# A nanobody against flavodoxin

The surface covered by our nanobody, on the flavodoxin from Urinicoccus, was a patch of loops bordered by helices and strands. It offered aromatic rings, glycine-rich stretches of backbone and an acidic side chain.

The target sequence was: MAKKTLVLYFSVNQHTELLAKTIQEKIGADIEAVHPVEEYPDNYNVLVTMIKEQIEKNEIPAAKALEHKLEDYDTILVGTPNWWSHIAPPLLGLMQANKVEGKKVGIFATHIGGGIGGIEEAVKKEWPDNDYLESLEIYGDGGSNRDRLVDEWLEKVNLK

The starting binder was: QVQLQESGGGLVQPGGSLRLSCAASGFTEDIGLMRWYRQAPGEEREFVAFIPVRNGSTNYADSVKGRFTISRDNGKNTLYLQMNSLKPEDTAVYFCVATGQIEVDSWGQGTQVTVSS

Modelled complex:
């Protein structure tokens, strides 16, 4: 059976999306972005306030159904921005609706100084019965260092 | 949104120094990370350095380590890039970038640095 990897991510801007696409291109994975059923507003200040309140109140939005079937993959790489040490709520919503077990799971995150934060714990809480790879965390979009950091991580976790 | 204005660019001899400034205004309390990028003609934008606003360490591209220093003045919402031992390869438009808490970027207009004899 050929190994299949899915890169599954949430992003409101380019940071996490760019990291996800870099990973996908280097290993030839399938890729899918997570979308909340109710779209986030375009106004930046309103969006920041709304997300902070979602996190503080533990409000988890419903996510749209995936096009890819998670059961078809033996490895799932989950990507999220670090929002106040928290996983992006739409990704959490998707994971709550789509339980997986018996897979390799890797976590990658973009941040502005908080590192991985509480993201590992949140992912492992929702998908506990999996074999977890070492996580990747990148400041911003990684800049000119992104390709090297991704290559080093992929070798370390044996996906190249 | 955050507005950014770079200054301090100019023409300098190889081996010289320049100090770039970037003044931030608007919704500045949301800023969590500030960065410098540069772009030489016909090339893609290249990461130079970043500084987290709160927790974390500064970071530099390998090409500028030991020569460039990124810093901030919290009281004035100003980002700096001290550039020493400048080389012709450092010639570029330098951009200030501020990243908000949900990781949305605001970019400055850029300031030209030219290193030539």
């Amino acid at each position: 059976m050929a190994k299949k990897t899915l890169v599954l991510y949430f992003s409101v801007n380019q940071h996490t999306e760019l990291l996800a696409k870099t990973i996908q291109e280097k290993i030839g994975a399938d890729i899918e972005a997570v979308h909340p059923v109710e779209e986030y507003p375009d106004n930046y200040n309103v969006l920041v306030t709304m997300i902070k309140e979602q996190i503080e109140k533990n409000e988890i939005p419903a996510a749209k159904a995936l096009e890819h079937k998670l059961e078809d993959y033996d490895t799932i790489l989950v990507g999220t921005p670090n929002w106040w040490s928290h996983i992006a709520p739409p990704l959490l919503g998707l994971m709550q609706a789509n339980k997986v077990e018996g897979k390799k799971v890797g976590i990658f995150a973009t941040h502005i100084g908080g590192g991985i934060g509480g993201i590992e714990e949140a992912v492992k809480k929702e998908w506990p019965d999996n074999d977890y790879l070492e996580s990747l965390e990148i400041y911003g979009d990684g800049g000119s260092n992104r390709d090297r950091l991704v290559d080093e991580w992929l070798e370390k976790v044996n996906l190249k | 949104q955050v507005q950014l204005q770079e200054s301090g660019g100019g023409l300098v001899q190889p081996g010289g120094s320049l100090r770039l400034s970037c003044a931030a205004s608007g919704f500045t309390e949301d800023i969590g990370l500030m960065r410098w990028y540069r772009q030489a003609p016909g090339e893609e934008r290249e990461f130079v350095a970043f500084i987290p606003v709160r927790n974390g360490s500064t970071n530099y591209a390998d090409s500028v380590k030991g020569r460039f220093t990124i810093s901030r003045d919290n009281g004035k919402n100003t980002l700096y890039l001290q550039m020493n031992s400048l080389k012709p390869e450092d010639t570029a438009v330098y951009f200030c970038v501020a990243t908000g808490q949900i990781e949305v970027d605001s970019w400055g207009q850029g300031t030209q640095v030219t290193v030539s004899s």

All structures and outcomes came from computational prediction, without experimental confirmation. Numbering ran sequentially along each chain, following no antibody scheme. Each trial changed the template, meaning the best binder so far.

Trial 1. We began in CDR1 with F to Q at position 27, where the ring had rested against target Y44. With this change, the predicted hold tightened, giving a new template. Q27 hydrogen-bonded to target N45, so an amide may have suited this polar neighbour better than a ring.

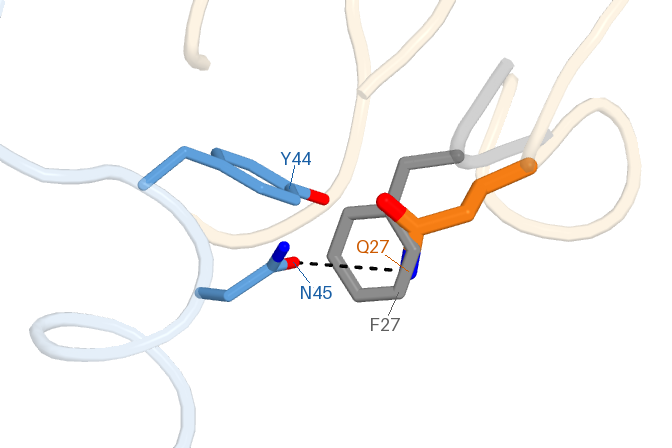
F to Q at position 27 beside target Y44 and N45, with the old side chain gray, the new one orange and target residues blue. Only one of the repeated predictions is pictured each time, with dashes for its possible hydrogen bonds; the discussion ignores those that don't recur across predictions.

Trial 2. Next came N to Y at position 55, in CDR2, and V to F at position 104, in CDR3. N55 had grazed target Y139, and V104 had leaned on target Y44. This form was predicted to outperform the template, and replaced it. Y55 lay against target G113 and Y139, hydrogen-bonding to the glycine's backbone, while F104 reached target N13 as well as Y44. Broader coverage probably helped, although this trial could not separate the changes.

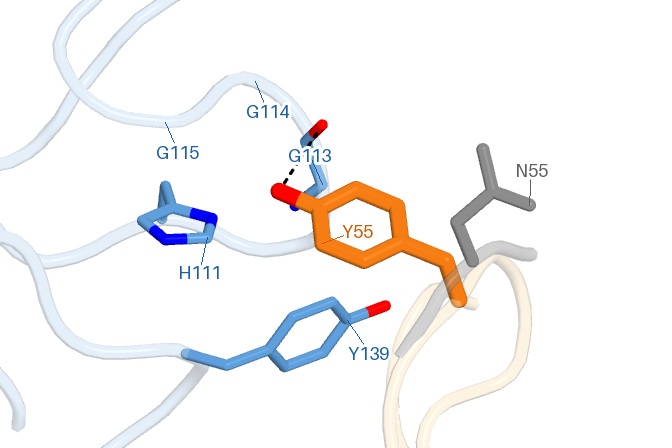
N to Y at position 55, near target G113 and Y139.

Trial 3. G to W at position 100 came with F to Y at position 104. The glycine had skimmed target Y44 and I112, and the phenylalanine had contacted target N13 and Y44. Incorporating both boosted predicted affinity, and both were carried forward. W100 settled against target Y44, while Y104 kept the earlier partners. Extra aromatic contact may have helped the pair.

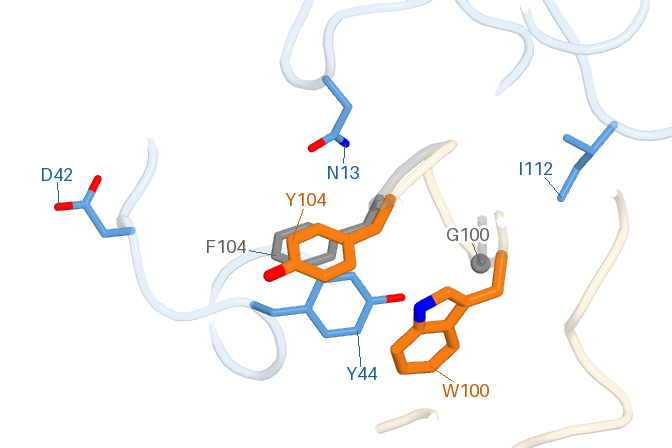
G to W at position 100 and F to Y at position 104, with target N13, Y44 and I112.

Trial 4. V to N at position 53 altered a residue whose backbone hydrogen-bonded to target Y139. The computed verdict was strongly detrimental. No reliable binding arrangement emerged, so there were no new contacts to explain why.

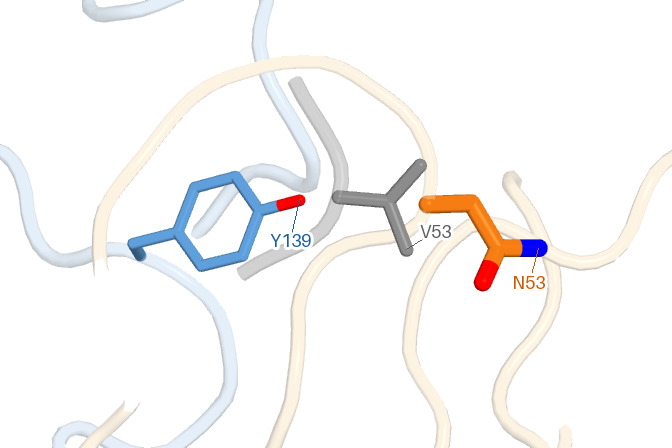
V to N at position 53, beside target Y139.

Trial 5. R to F at position 54 accompanied Y to L at position 55. Both old residues had lain against target G113 and Y139, with R54's backbone also bonding to the latter. The modelled hold loosened sharply. The binder could not be placed with confidence, perhaps because CDR2 no longer fitted that surface.

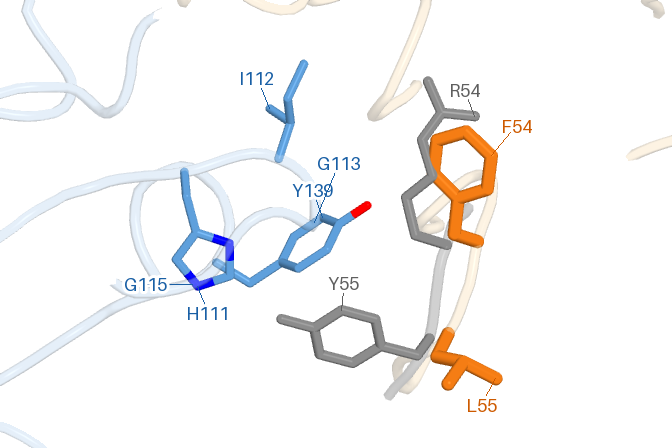
R to F at position 54 and Y to L at position 55, near target G113 and Y139.

Trial 6. Y to D at position 55 came alone, replacing the ring against target G113 and Y139. In the prediction, this form performed far worse than the template. D55 hydrogen-bonded to target Y139, but binder F50 lost target G142 and G143. A charge here may have disturbed the binder's seating.

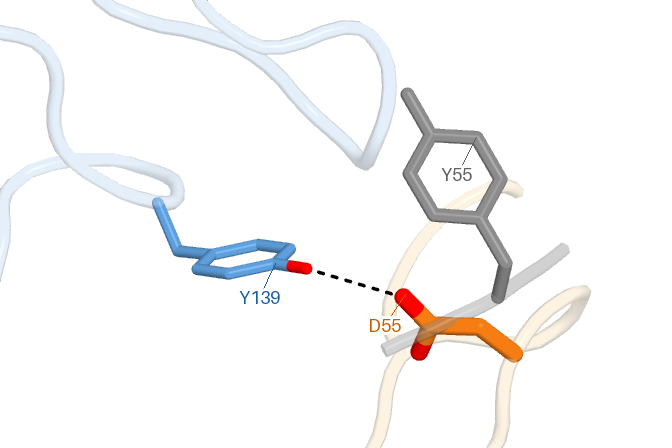
Y to D at position 55 beside target Y139, with the old binder laid onto the new pose.

Trial 7. Y to N at position 55 was paired with E to M at position 103. Y55 had covered target G113 and Y139; E103 had touched target H15 and hydrogen-bonded to target T110 and the H111 backbone. Incorporating the pair reduced predicted affinity. N55 bonded to the backbone of target G113, and M103 touched more target residues but lacked glutamate's hydrogen bonds. Extra packing may have been a poor exchange for those bonds.

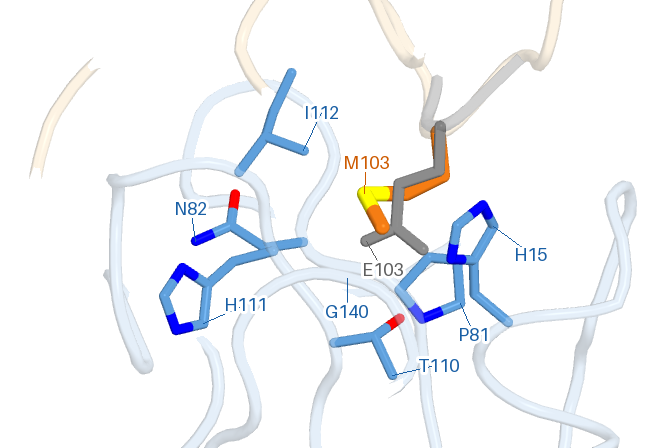
E to M at position 103, among target H15, T110 and H111.

Trial 8. D to S at position 30, which had only brushed target I112, joined Y to G at position 55, removing the ring from target G113 and Y139. The computed effect was inconsequential, and the template stayed. S30 and G55 scarcely reached the target. The contacts did not explain this tolerance, but the ring appeared dispensable in this pairing.

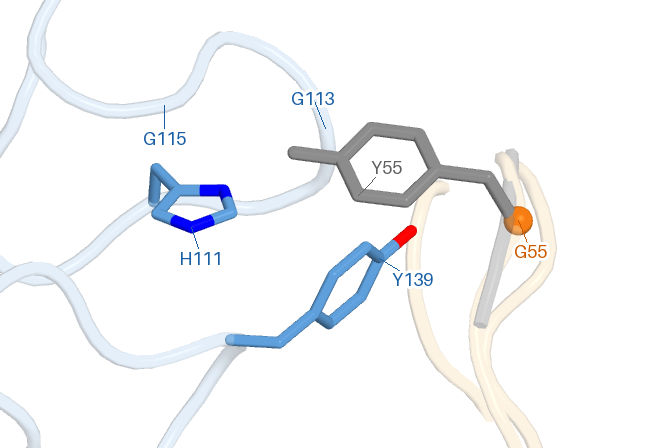
Y to G at position 55, near target G113 and Y139.

Trial 9. R to Q at position 54 and Y to R at position 55 replaced two residues resting on target G113 and Y139. With both present, the predicted grip was far looser. Neither new residue kept a consistent contact, and binder N59 lost its bond to target G142. Moving the positive charge may have unseated the loop.

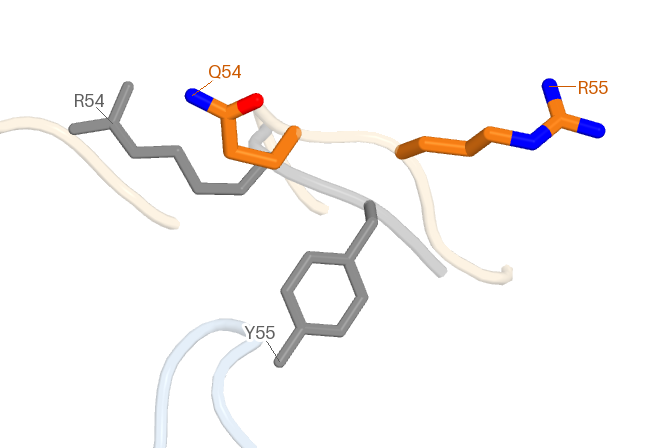
R to Q at position 54 and Y to R at position 55, with the old binder laid onto the new pose.

Trial 10. W to Y at position 100 came with D to Y at position 105. W100 had met target Y44, and D105 had hydrogen-bonded to target H15. This form was predicted to fare far worse than the template. Its placement was uncertain; losing an acidic partner for the histidine was one possible cause.

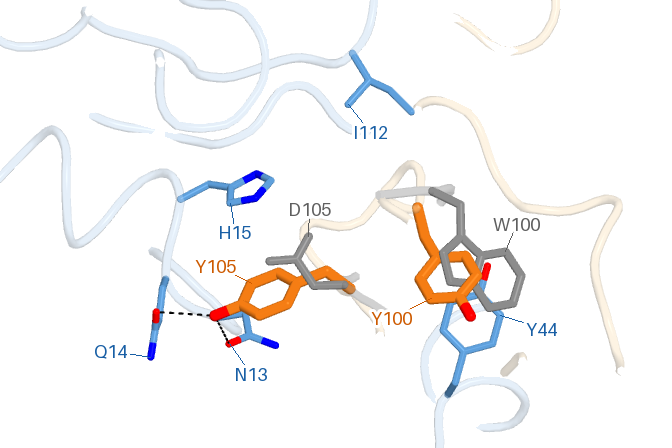
W to Y at position 100 and D to Y at position 105, with target H15 and Y44.

Trial 11. R to V at position 54 accompanied E to N at position 103. The arginine had contacted target G113 and Y139, and the glutamate target H15, T110 and H111. Incorporating these changes greatly reduced expected affinity. No dependable complex emerged. Asparagine may have been too short for glutamate's bonds, though valine could also have been responsible.

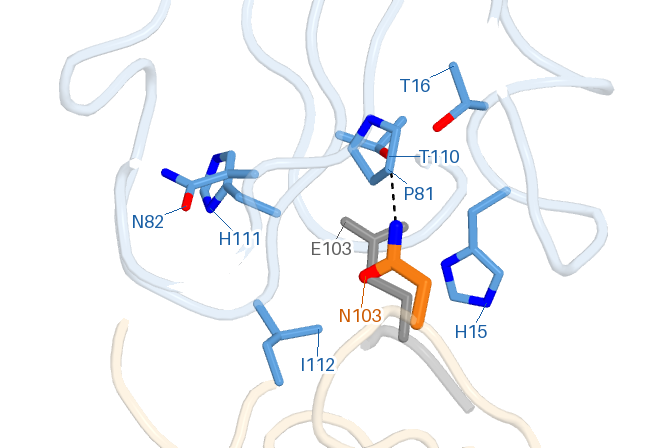
E to N at position 103, among target H15, T110 and H111.

Trial 12. G to R at position 32 joined Y to R at position 55. G32's backbone had bonded to target Y139, and Y55 had touched both that ring and target G113. The modelled verdict was highly detrimental. R32 met target I112, R55 found no lasting partner, and binder V53 lost its backbone bond. Two long, charged side chains perhaps displaced the loops.

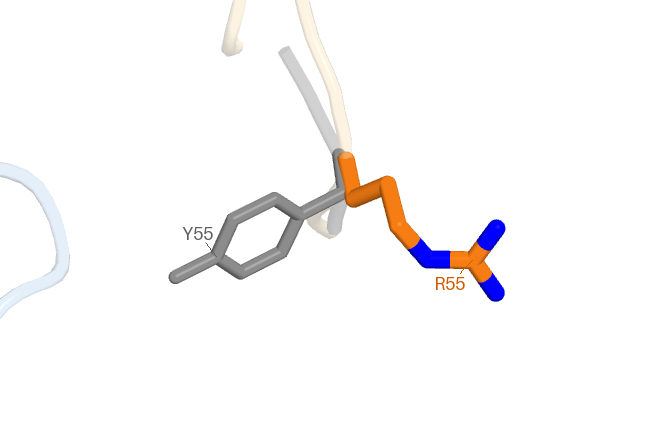
Y to R at position 55, with the old binder laid onto the new pose.

Trial 13. P to F at position 52 was combined with Q to M at position 101. P52 had sat against target Y139; Q101 had touched target W84 and bonded through its backbone to target Y44. The predicted hold weakened greatly. No trustworthy arrangement was found, possibly because CDR2 needed proline's compact shape.

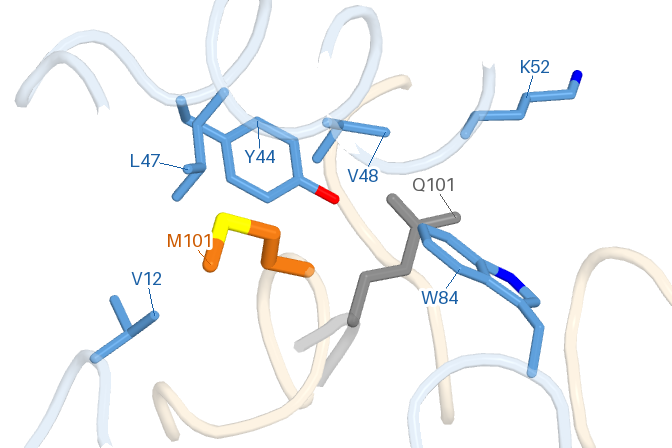
Q to M at position 101, near target Y44, V48 and W84.

Trial 14. D to S at position 30 returned, now with P to K at position 52. The old residues had grazed target I112 and pressed on target Y139, respectively. Computed performance fell far below the template's. K52 still touched target Y139, but binder V53 and R54 lost their backbone bonds to it. Since S30 had been tolerated in trial 8, losing proline was the likelier cause.

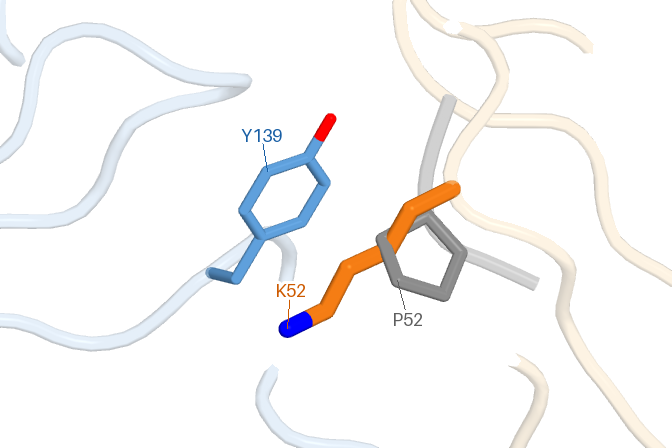
P to K at position 52, beside target Y139.

Trial 15. Y to W at position 55 accompanied N to D at position 59. Y55 had covered target G113 and Y139, while N59 had hydrogen-bonded to target G142 and S144. Incorporating both lowered modelled affinity. W55 additionally reached target H111, while D59 kept target S144 but lost G142. Aspartate's inability to donate a side-chain hydrogen bond may have mattered.

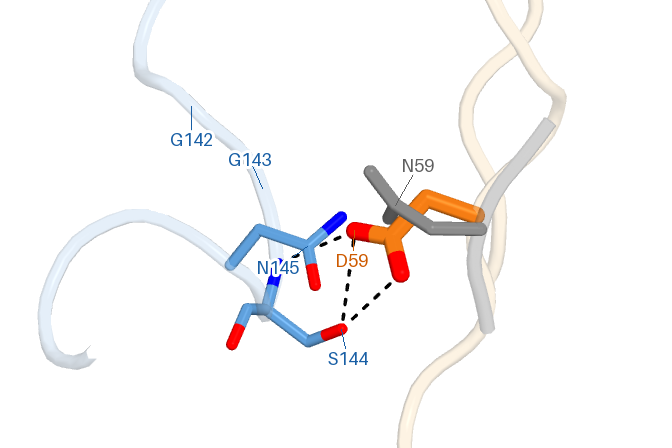
N to D at position 59, along target G142 to N145.

Trial 16. R to Y at position 35 came with Y to A at position 55. R35 had formed a salt bridge with target D141, and Y55 had rested on target G113 and Y139. The predicted verdict was severely detrimental. Y35 hydrogen-bonded to target D141, A55 hardly reached the target, and binder V53 and R54 lost their backbone bonds. Either the missing charge pair or a loosened CDR2 could have been responsible.

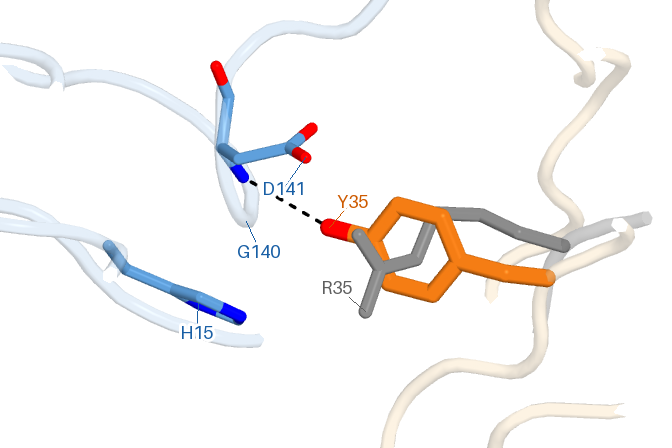
R to Y at position 35, with target H15, G140 and D141.

Trial 17. W to G at position 100 and Y to V at position 104 restored two starting residues. Both rings had contacted target Y44, and Y104 also target N13. The predicted hold remained about the same, and the template stayed. G100 brushed target I112, V104 kept target Y44, and binder R35 regained a hydrogen bond to target H15. That bond perhaps compensated; despite the earlier gains, the rings appeared optional.

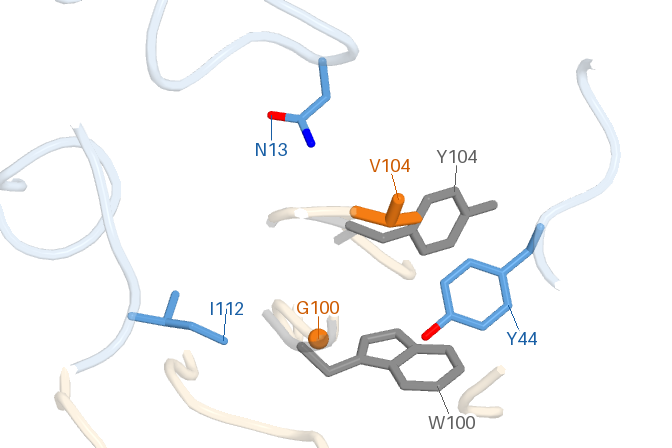
W to G at position 100 and Y to V at position 104, with target N13, Y44 and I112.

The best design was therefore that of trial 3, carrying Q27, Y55, W100 and Y104. It had a confidently modelled interface and was predicted to bind far better than the start, although Q27 no longer showed a steady contact.

Its sequence was: QVQLQESGGGLVQPGGSLRLSCAASGQTEDIGLMRWYRQAPGEEREFVAFIPVRYGSTNYADSVKGRFTISRDNGKNTLYLQMNSLKPEDTAVYFCVATWQIEYDSWGQGTQVTVSS

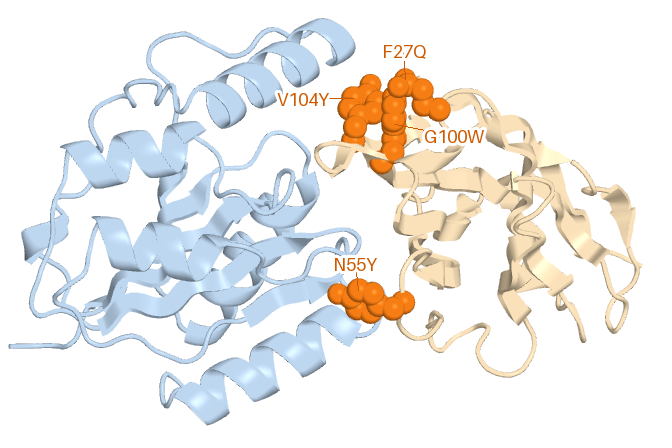
The final complex, with the target pale blue, the binder pale orange and side chains differing from the start as orange spheres.

So what did this target want? The predictions favored a close fit around target Y139, with compact binder residues G32 and P52 and backbone bonds from V53 and R54. They also favored designs retaining matched polar partners: binder R35 with target D141, N59 with target G142 and S144, E103 with target T110 and H111, and D105 with target H15. Most of that evidence came from paired changes. Binder I102, never varied, supplied a hydrophobic side chain among target Y44, L47, V48, I51, W83 and W84.

On the binder, glutamine was preferred to phenylalanine at 27, rings at 100 and 104 were optional, and 55 accommodated tyrosine or, in one pairing, glycine. The predictions argued against asparagine at 53, charge at 55, bulky replacements at 52, and trading the polar anchors for extra packing.